Reading a nanobody interface through its mutations

The target is the UvrD-like helicase C-terminal domain-containing protein from Streptomyces griseoviridis.

Target sequence: MSRTGGEPPSLIRVPNRELASRLGSETARAAQTLGSGQVAVIGPEPQLTALAEAIRVHVPAVSWGPKVDLEQKVVVLGATQSKGLEFDSVLVVDPGSLVTASPRGLNDLYVALTRSSQRLTVLCLEEVPELLAGLSA

Starting nanobody, numbered sequentially along the chain: QVQLVESGGGLVQPGGSLRLSCVDSRSISSTFMVNWYRQAPGKERELVAALFLGLSAIYADSVKGRFTISRDNAKNTVYLQMRDLKPEDTAVYYCNLLYEGPYGSGPWGQGTQVTVSS

The two are predicted to dock like this:
């Protein structure tokens, strides 16, 4: 949920080959802009380690995995890990893959979109996942 | 100067229906996600529904089965169809359209008031 007076969500669309670089730079920018608050990057579970490695190029102290340190400035989470938590700034990565990743995919996307208190950024791939492409007609 | 306008709110009895509309000066065919939020008095704004890429809809648990988000590119309008309305649905409803590129999301609109009371 965004707080009263919070900024509207924003969207960045990026080619797949640029996702790692763009995620890293946008996460660093969010952390720098935020001051003392926390940033969470929420993405599809099979990709979490790759997302964290991309972020670590720009933010060395990123935490992720089953024993993620929720006191760190920047954390990388799956949607399930983020349930019941709130962060000042959230970047949701590849919502198409979140939707298609499990039978709970739509609920997982809702959870991810509602973890922020101040700022929500959505990073979308330019390519639509194959399942969603079949629905566009 | 983007001017997003929500409309269609009003006073309705419990169990009633309303259809909210959201119009923007830009073409909605270029949006990747459209959202409806609501804000009740004294509470934070909450996500009610989102329509991803025009194909997949998500809903807050409190409104699943009762609300339907949609868009009509020919009419350049986004809708929130609300059925079986309850007093706890009373709020100001806001639309938010996520565009790619330099147009991005604009500021919040003024919203449209929905009041459900007997």
């Amino acid at each position: 949920m965004s707080r009263t007076g919070g900024e509207p969500p924003s969207l960045i669309r990026v080619p797949n080959r640029e996702l790692a670089s763009r995620l890293g730079s946008e996460t660093a920018r969010a952390a720098q802009t935020l001051g003392s608050g926390q940033v969470a990057v929420i993405g599809p579970e099979p990709q979490l380690t790759a997302l964290a490695e991309a972020i670590r190029v720009h933010v060395p102290a990123v935490s992720w995995g089953p024993k993620v340190d929720l006191e760190q400035k920047v954390v990388v989470l799956g949607a399930t890990q983020s349930k019941g938590l709130e962060f000042d700034s959230v970047l949701v990565v590849d919502p198409g893959s979140l939707v298609t990743a499990s039978p709970r995919g739509l609920n997982d996307l809702y959870v991810a979109l509602t973890r922020s208190s101040q700022r929500l950024t959505v990073l979308c791939l330019e390519e639509v996942p194959e399942l969603l492409a079949g629905l566009s007609a | 100067q983007v001017q997003l306008v929500e409309s269609g709110g009003g006073l309705v009895q419990p169990g009633g229906s309303l259809r909210l509309s959201c119009v923007d000066s830009r073409s909605i065919s270029s949006t990747f996600m459209v959202n409806w939020y609501r804000q009740a008095p004294g509470k934070e704004r909450e996500l009610v529904a989102a329509l991803f890429l025009g194909l997949s809809a998500i809903y807050a648990d409190s409104v699943k089965g009762r609300f339907t988000i949609s868009r009509d590119n020919a009419k350049n309008t986004v809708y929130l169809q609300m059925r079986d309305l309850k007093p706890e649905d009373t709020a100001v409803y806001y639309c938010n359209l996520l565009y790619e590129g330099p147009y991005g999301s604009g500021p919040w609109g003024q919203g449209t008031q929905v009041t459900v009371s007997s």

All structures and binding effects here are predicted, not measured, and may be mistaken.

Q: In the first round, is N96V predicted to make the nanobody bind more tightly or more loosely?

A: More loosely. N96, in CDR3, rests against target P9, but with valine the model finds no reliable binding pose, so contacts cannot explain the loss. The starting design remains the current lead.

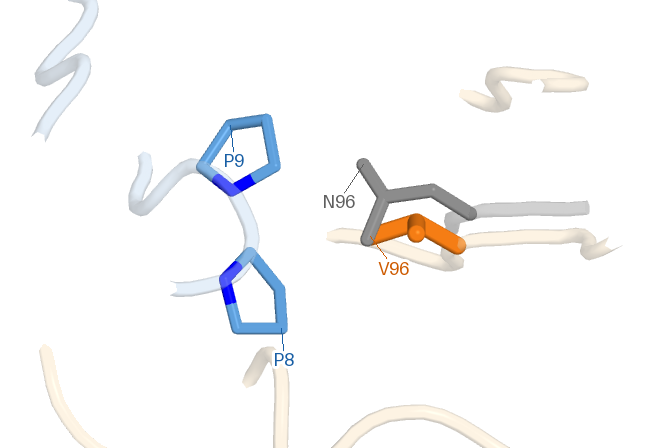
N96V near target P8 and P9, with the old side chain gray, the new one orange and target residues blue. Dashes in these pictures mark polar contacts in a single prediction; the text follows the consensus of the predictions, so the two can differ.

Q: How does the S56P/P107A variant compare with the current lead?

A: It is predicted to bind more tightly. CDR2 position 56 touches target L106 as either serine or proline, and CDR3 position 107 only grazes target P8 before and after. Nanobody L55 gains contact with target P95. Proline may steady CDR2, but neither mutation is tested alone. Both carry forward.

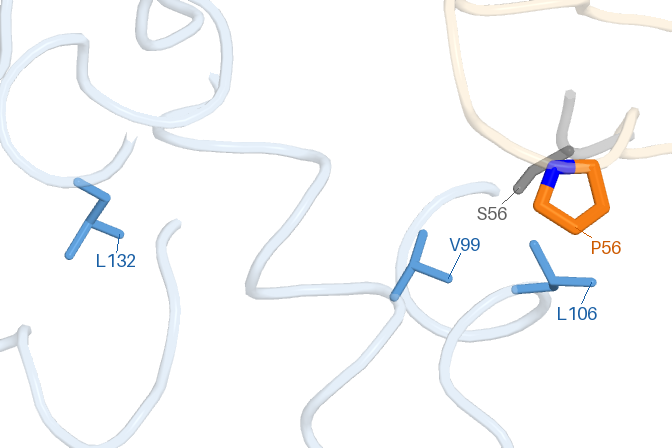
S56P with target V99, L106 and L132.

Q: Is L98F likely to hurt the interaction?

A: Yes, the predicted loss is large. L98, in CDR3, lies along target P9, S10 and L11. The phenylalanine variant has no dependable pose, so a poor fit for the rigid ring is only a guess. The lead stays.

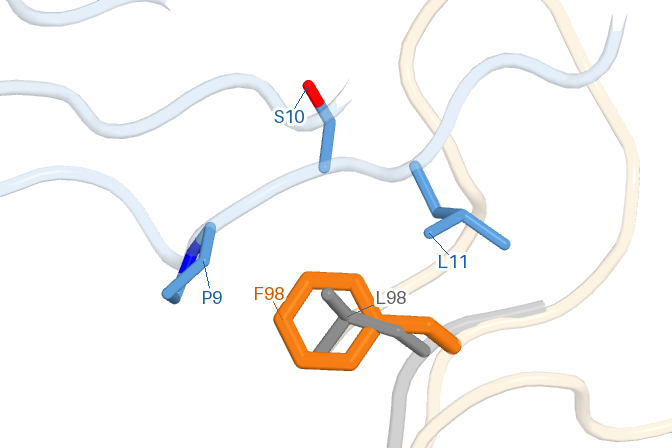
L98F with target P9, S10 and L11.

Q: Which direction does predicted binding move with N35M?

A: Sharply upward. N35, in CDR1, hardly reaches target P9, whereas methionine contacts both P9 and target L113. A longer, flexible, nonpolar side chain seems to suit the space between these hydrophobic residues. The pose shifts: nanobody Y37 picks up target T4, M33 leaves target L113, and W108 leaves target P9. N35M joins the lead.

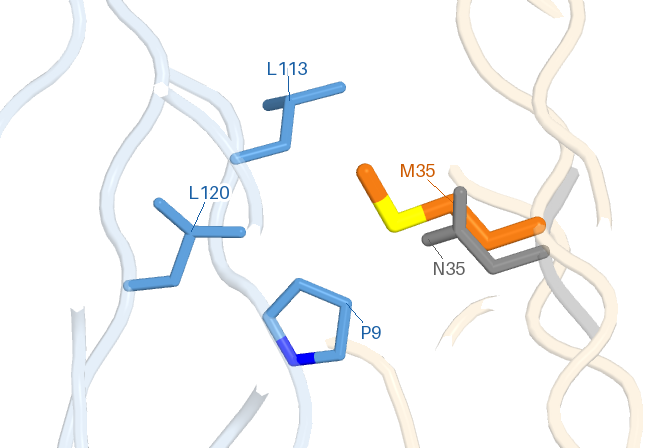
N35M with target P9, L113 and L120.

Q: Does binding survive I58L intact?

A: Yes, predicted binding is about the same. I58, in CDR2, sits against L109 and Y110 on a target helix. Leucine keeps both and adds target L106, suggesting that either hydrophobic shape will serve. With no clear gain, the lead keeps isoleucine.

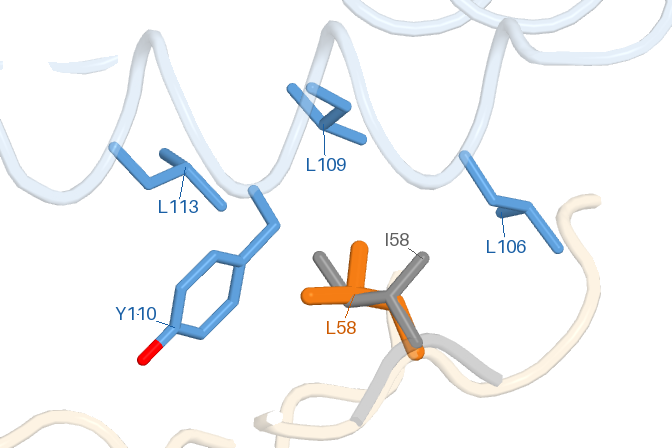
I58L with target L106, L109, Y110 and L113.

Q: Is the L55F variant expected to bind more tightly or more loosely than the current lead?

A: Much more loosely. L55, in CDR2, covers target P95 and G96. Phenylalanine keeps G96 and reaches target V99, T100 and L132, but gives up P95, while nanobody F52 loses target V122. The ring may disturb the seating of CDR2 despite its wider reach. Leucine stays.

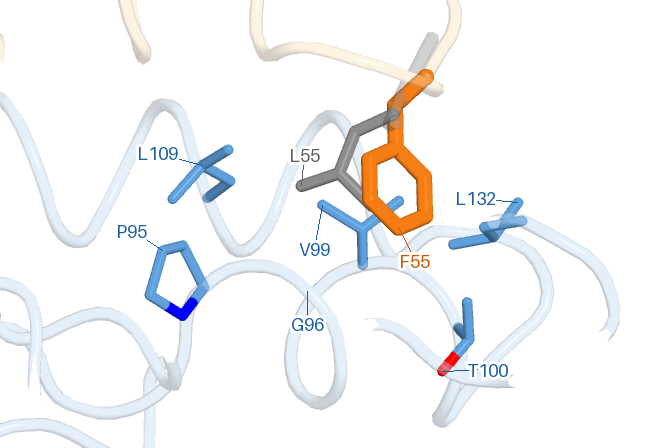
L55F with target P95, G96, V99, T100, L109 and L132.

Q: How does the I58T variant compare with the current lead?

A: It is predicted to bind far more weakly. Threonine hydrogen-bonds to the backbone of target L106 but loses isoleucine's contacts with target L109 and Y110. Nanobody M35 also leaves target L113, and L55 leaves target P95. The polar bond apparently cannot replace the hydrophobic contact, and the lead is unchanged.

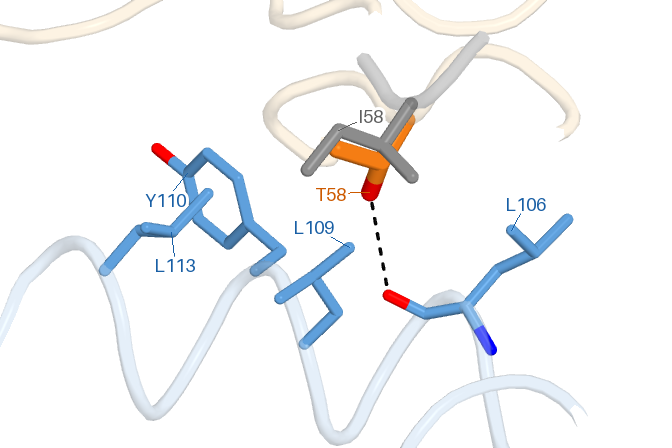
I58T with target L106, L109, Y110 and L113.

Q: Is I58G/G104S likely to hurt the interaction?

A: Yes, severely in the prediction, with no trustworthy pose. Glycine removes the side chain that meets target L109 and Y110. Serine adds one in CDR3, where G104 makes a backbone-to-backbone hydrogen bond with target L11. Either could matter, and neither is kept.

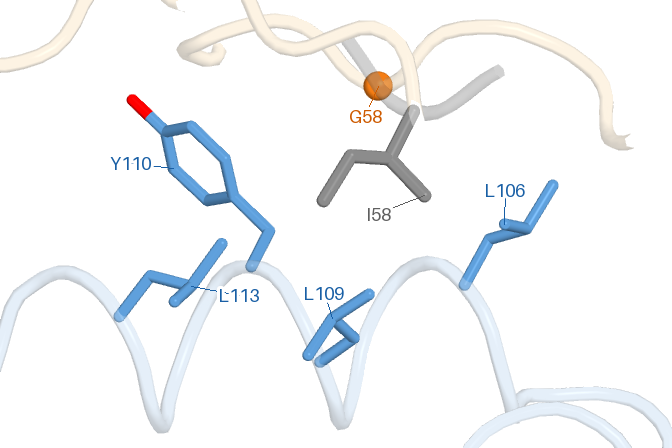
I58G with target L106, L109, Y110 and L113.

Q: Which direction does predicted binding move with L98F/Y103F?

A: Downward. On this lead, F98 does find a pose and touches target P9, S10 and L11, as leucine does. In CDR3, Y103 contacts target I12, but F103, lacking the hydroxyl, has no lasting contact. Nanobody N96 also loses target P9. This round cannot divide the blame, and both mutations are dropped.

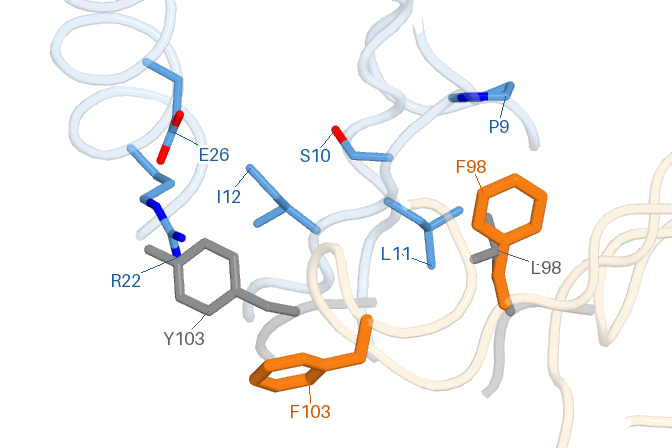
L98F/Y103F with target P9, S10, L11, I12, R22 and E26.

Q: Does binding survive L55Y/A107W intact?

A: No, it weakens greatly in the model, and the pose is different. Tyrosine at 55 trades target P95 for V128 and L132 while keeping G96. Tryptophan at 107 finds no stable contact where alanine brushes target P8. The loss of P95 echoes L55F and hints that rings fit poorly at 55, though A107W may contribute. The lead stands.

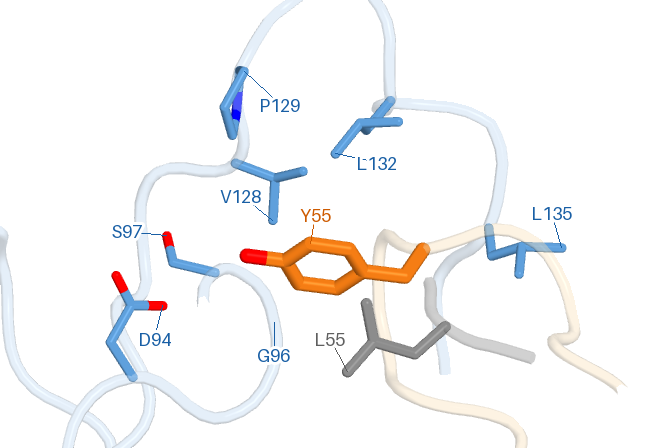
L55Y with target D94, G96, S97, V128, P129, L132 and L135.

Q: Is the L98V/Y99T variant predicted to bind more tightly or more loosely than the current lead?

A: More loosely. Valine at 98 retains target L11 but loses P9 and S10, plausibly because it is too short. Its CDR3 neighbor Y99 only skims target L11, and threonine makes no consistent contact. The two effects are not separated, and neither mutation is kept.

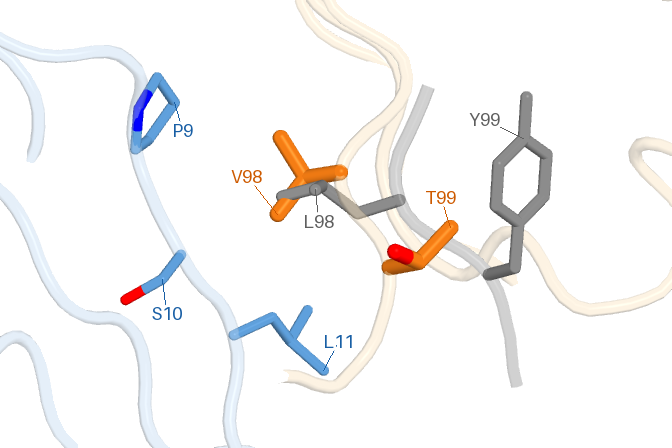
L98V/Y99T with target P9, S10 and L11.

Q: How does N96V, now added to a design carrying N35M/S56P/P107A, compare with the current lead?

A: It is predicted to bind more tightly. Valine contacts target P9 as asparagine does, and framework residues Y37 and W108 now meet P9 too, although Y37 releases target T4. The same mutation scores worse on the starting design, so context matters. Perhaps M35 now provides a nonpolar setting around P9 that suits valine. N96V joins the lead.

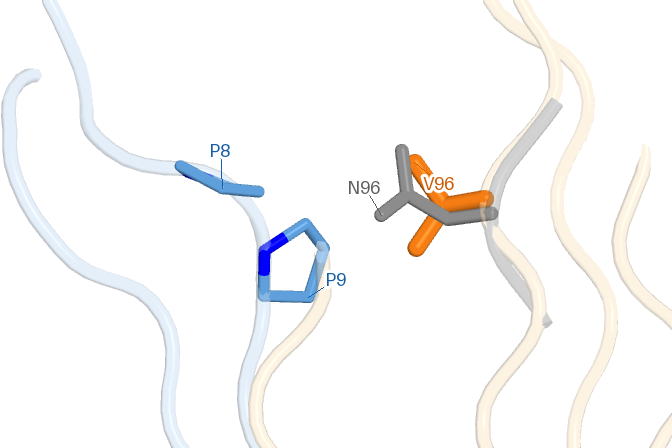
N96V with target P8 and P9.

Q: Is P102Y/Y103L likely to hurt the interaction?

A: Yes, predicted binding falls. P102, in CDR3, shares a backbone hydrogen bond with target R13. Tyrosine instead touches and hydrogen-bonds to target R22, while leucine at 103 loses target I12. The backbone bonds from nanobody G104 to target L11 and from G106 to target P9 also vanish. CDR3 seems to peel off the target strand, and a new salt bridge from nanobody E100 to target R13 does not make up for it. The lead holds.

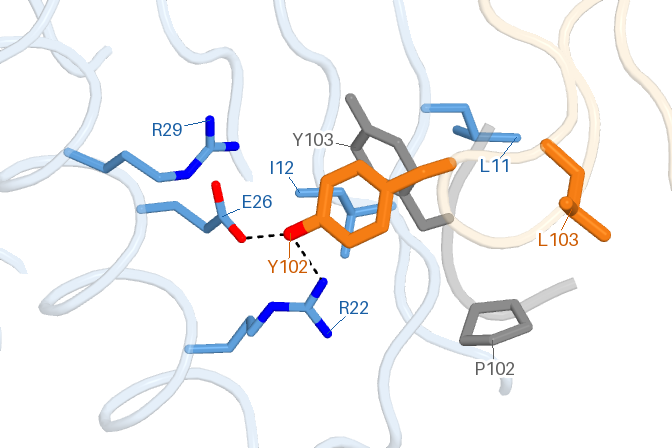
P102Y/Y103L, with the old binder laid onto the new pose, near target L11, I12, R22, E26 and R29.

Q: Which direction does predicted binding move with A50W/G104W?

A: Steeply downward, with no credible pose. A50, in CDR2, lightly touches target L113, and G104 bonds to the backbone of target L11. Tryptophan could crowd either place, but without a pose that remains conjecture. Both mutations are set aside.

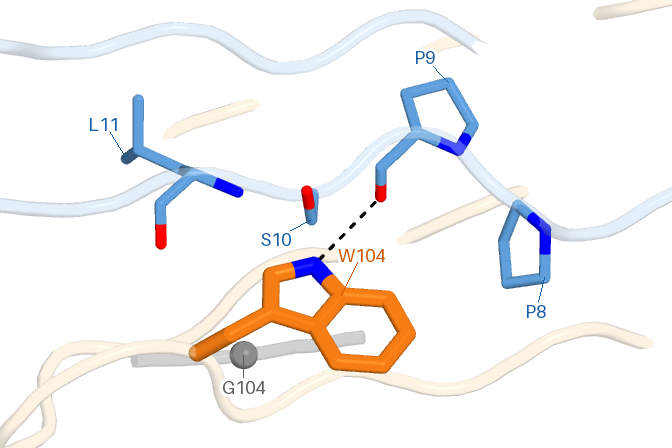
G104W with target P8, P9, S10 and L11.

Q: Does binding survive I58G alone intact?

A: No, the model shows a large loss. Glycine gives up target L109 and Y110, and the pose shifts. Nanobody M35 loses target L113, L55 loses target P95, and P102 loses its bond to target R13. The side chain at 58 therefore seems to anchor more than its own patch. It also means the earlier I58G/G104S result need not be due to serine. Isoleucine stays.

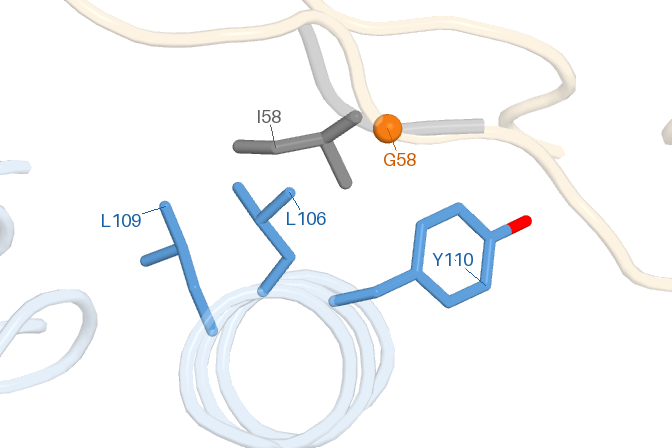
I58G with target L106, L109 and Y110.

Q: Is the I58L/P102M variant expected to bind more tightly or more loosely than the current lead?

A: More loosely. Leucine keeps target L109 and Y110 and adds L106 and L113. Methionine at 102 loses proline's backbone bond to target R13, and nanobody F32 leaves target L11, R13 and C124, even as the E100 salt bridge to R13 reappears. Since I58L alone is neutral on an earlier lead, P102M is the likelier cause, perhaps because proline holds the loop in shape. Neither is kept.

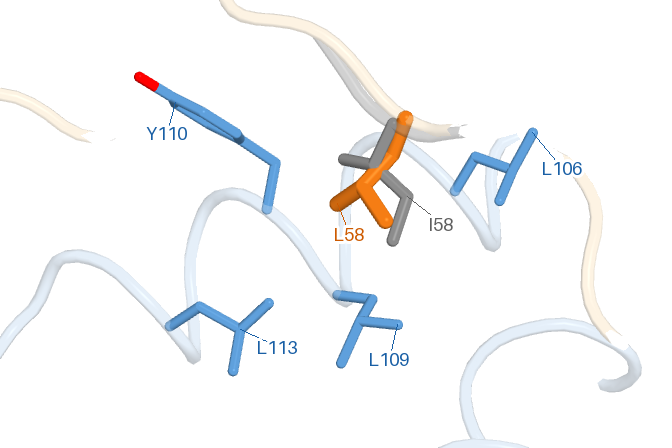
I58L with target L106, L109, Y110 and L113.

The best design overall carries N35M/S56P/N96V/P107A and is predicted to bind far better than the start, with a confidently modelled interface.

Final sequence: QVQLVESGGGLVQPGGSLRLSCVDSRSISSTFMVMWYRQAPGKERELVAALFLGLPAIYADSVKGRFTISRDNAKNTVYLQMRDLKPEDTAVYYCVLLYEGPYGSGAWGQGTQVTVSS

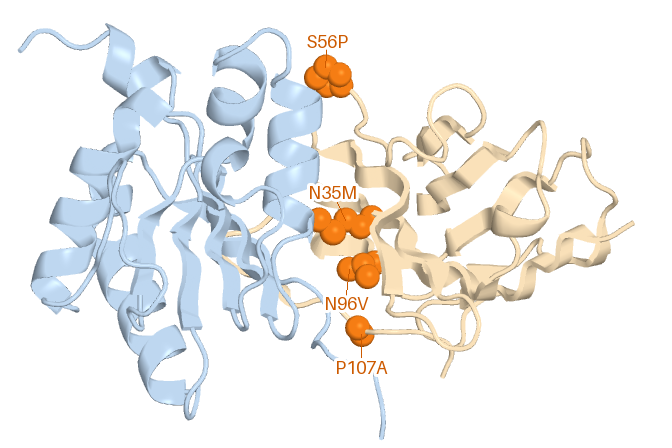
The final complex, with the target pale blue, the nanobody pale orange and side chains that differ from the start as orange spheres.

The predictions favor a binder that covers the target's hydrophobic surface while pairing with its strand. Around target P9, they favor methionine at nanobody position 35, which also reaches target L113, with leucine at 98 and, once the other mutations are present, valine at 96. On the target helix bearing L109 and Y110, position 58 needs isoleucine or leucine, alongside contacts from nanobody L47 and F52. Leucine at 55 suits target P95 and G96, and proline at 56 is favored together with alanine at 107.

Along target P9 to R13, the predictions favor keeping nanobody P102, G104 and G106 for their backbone bonds, and Y103 for its contact with target I12. They disfavor threonine or glycine at 58, aromatic rings at 55 or 98, and CDR3 mutations that exchange backbone pairing for new side-chain contacts.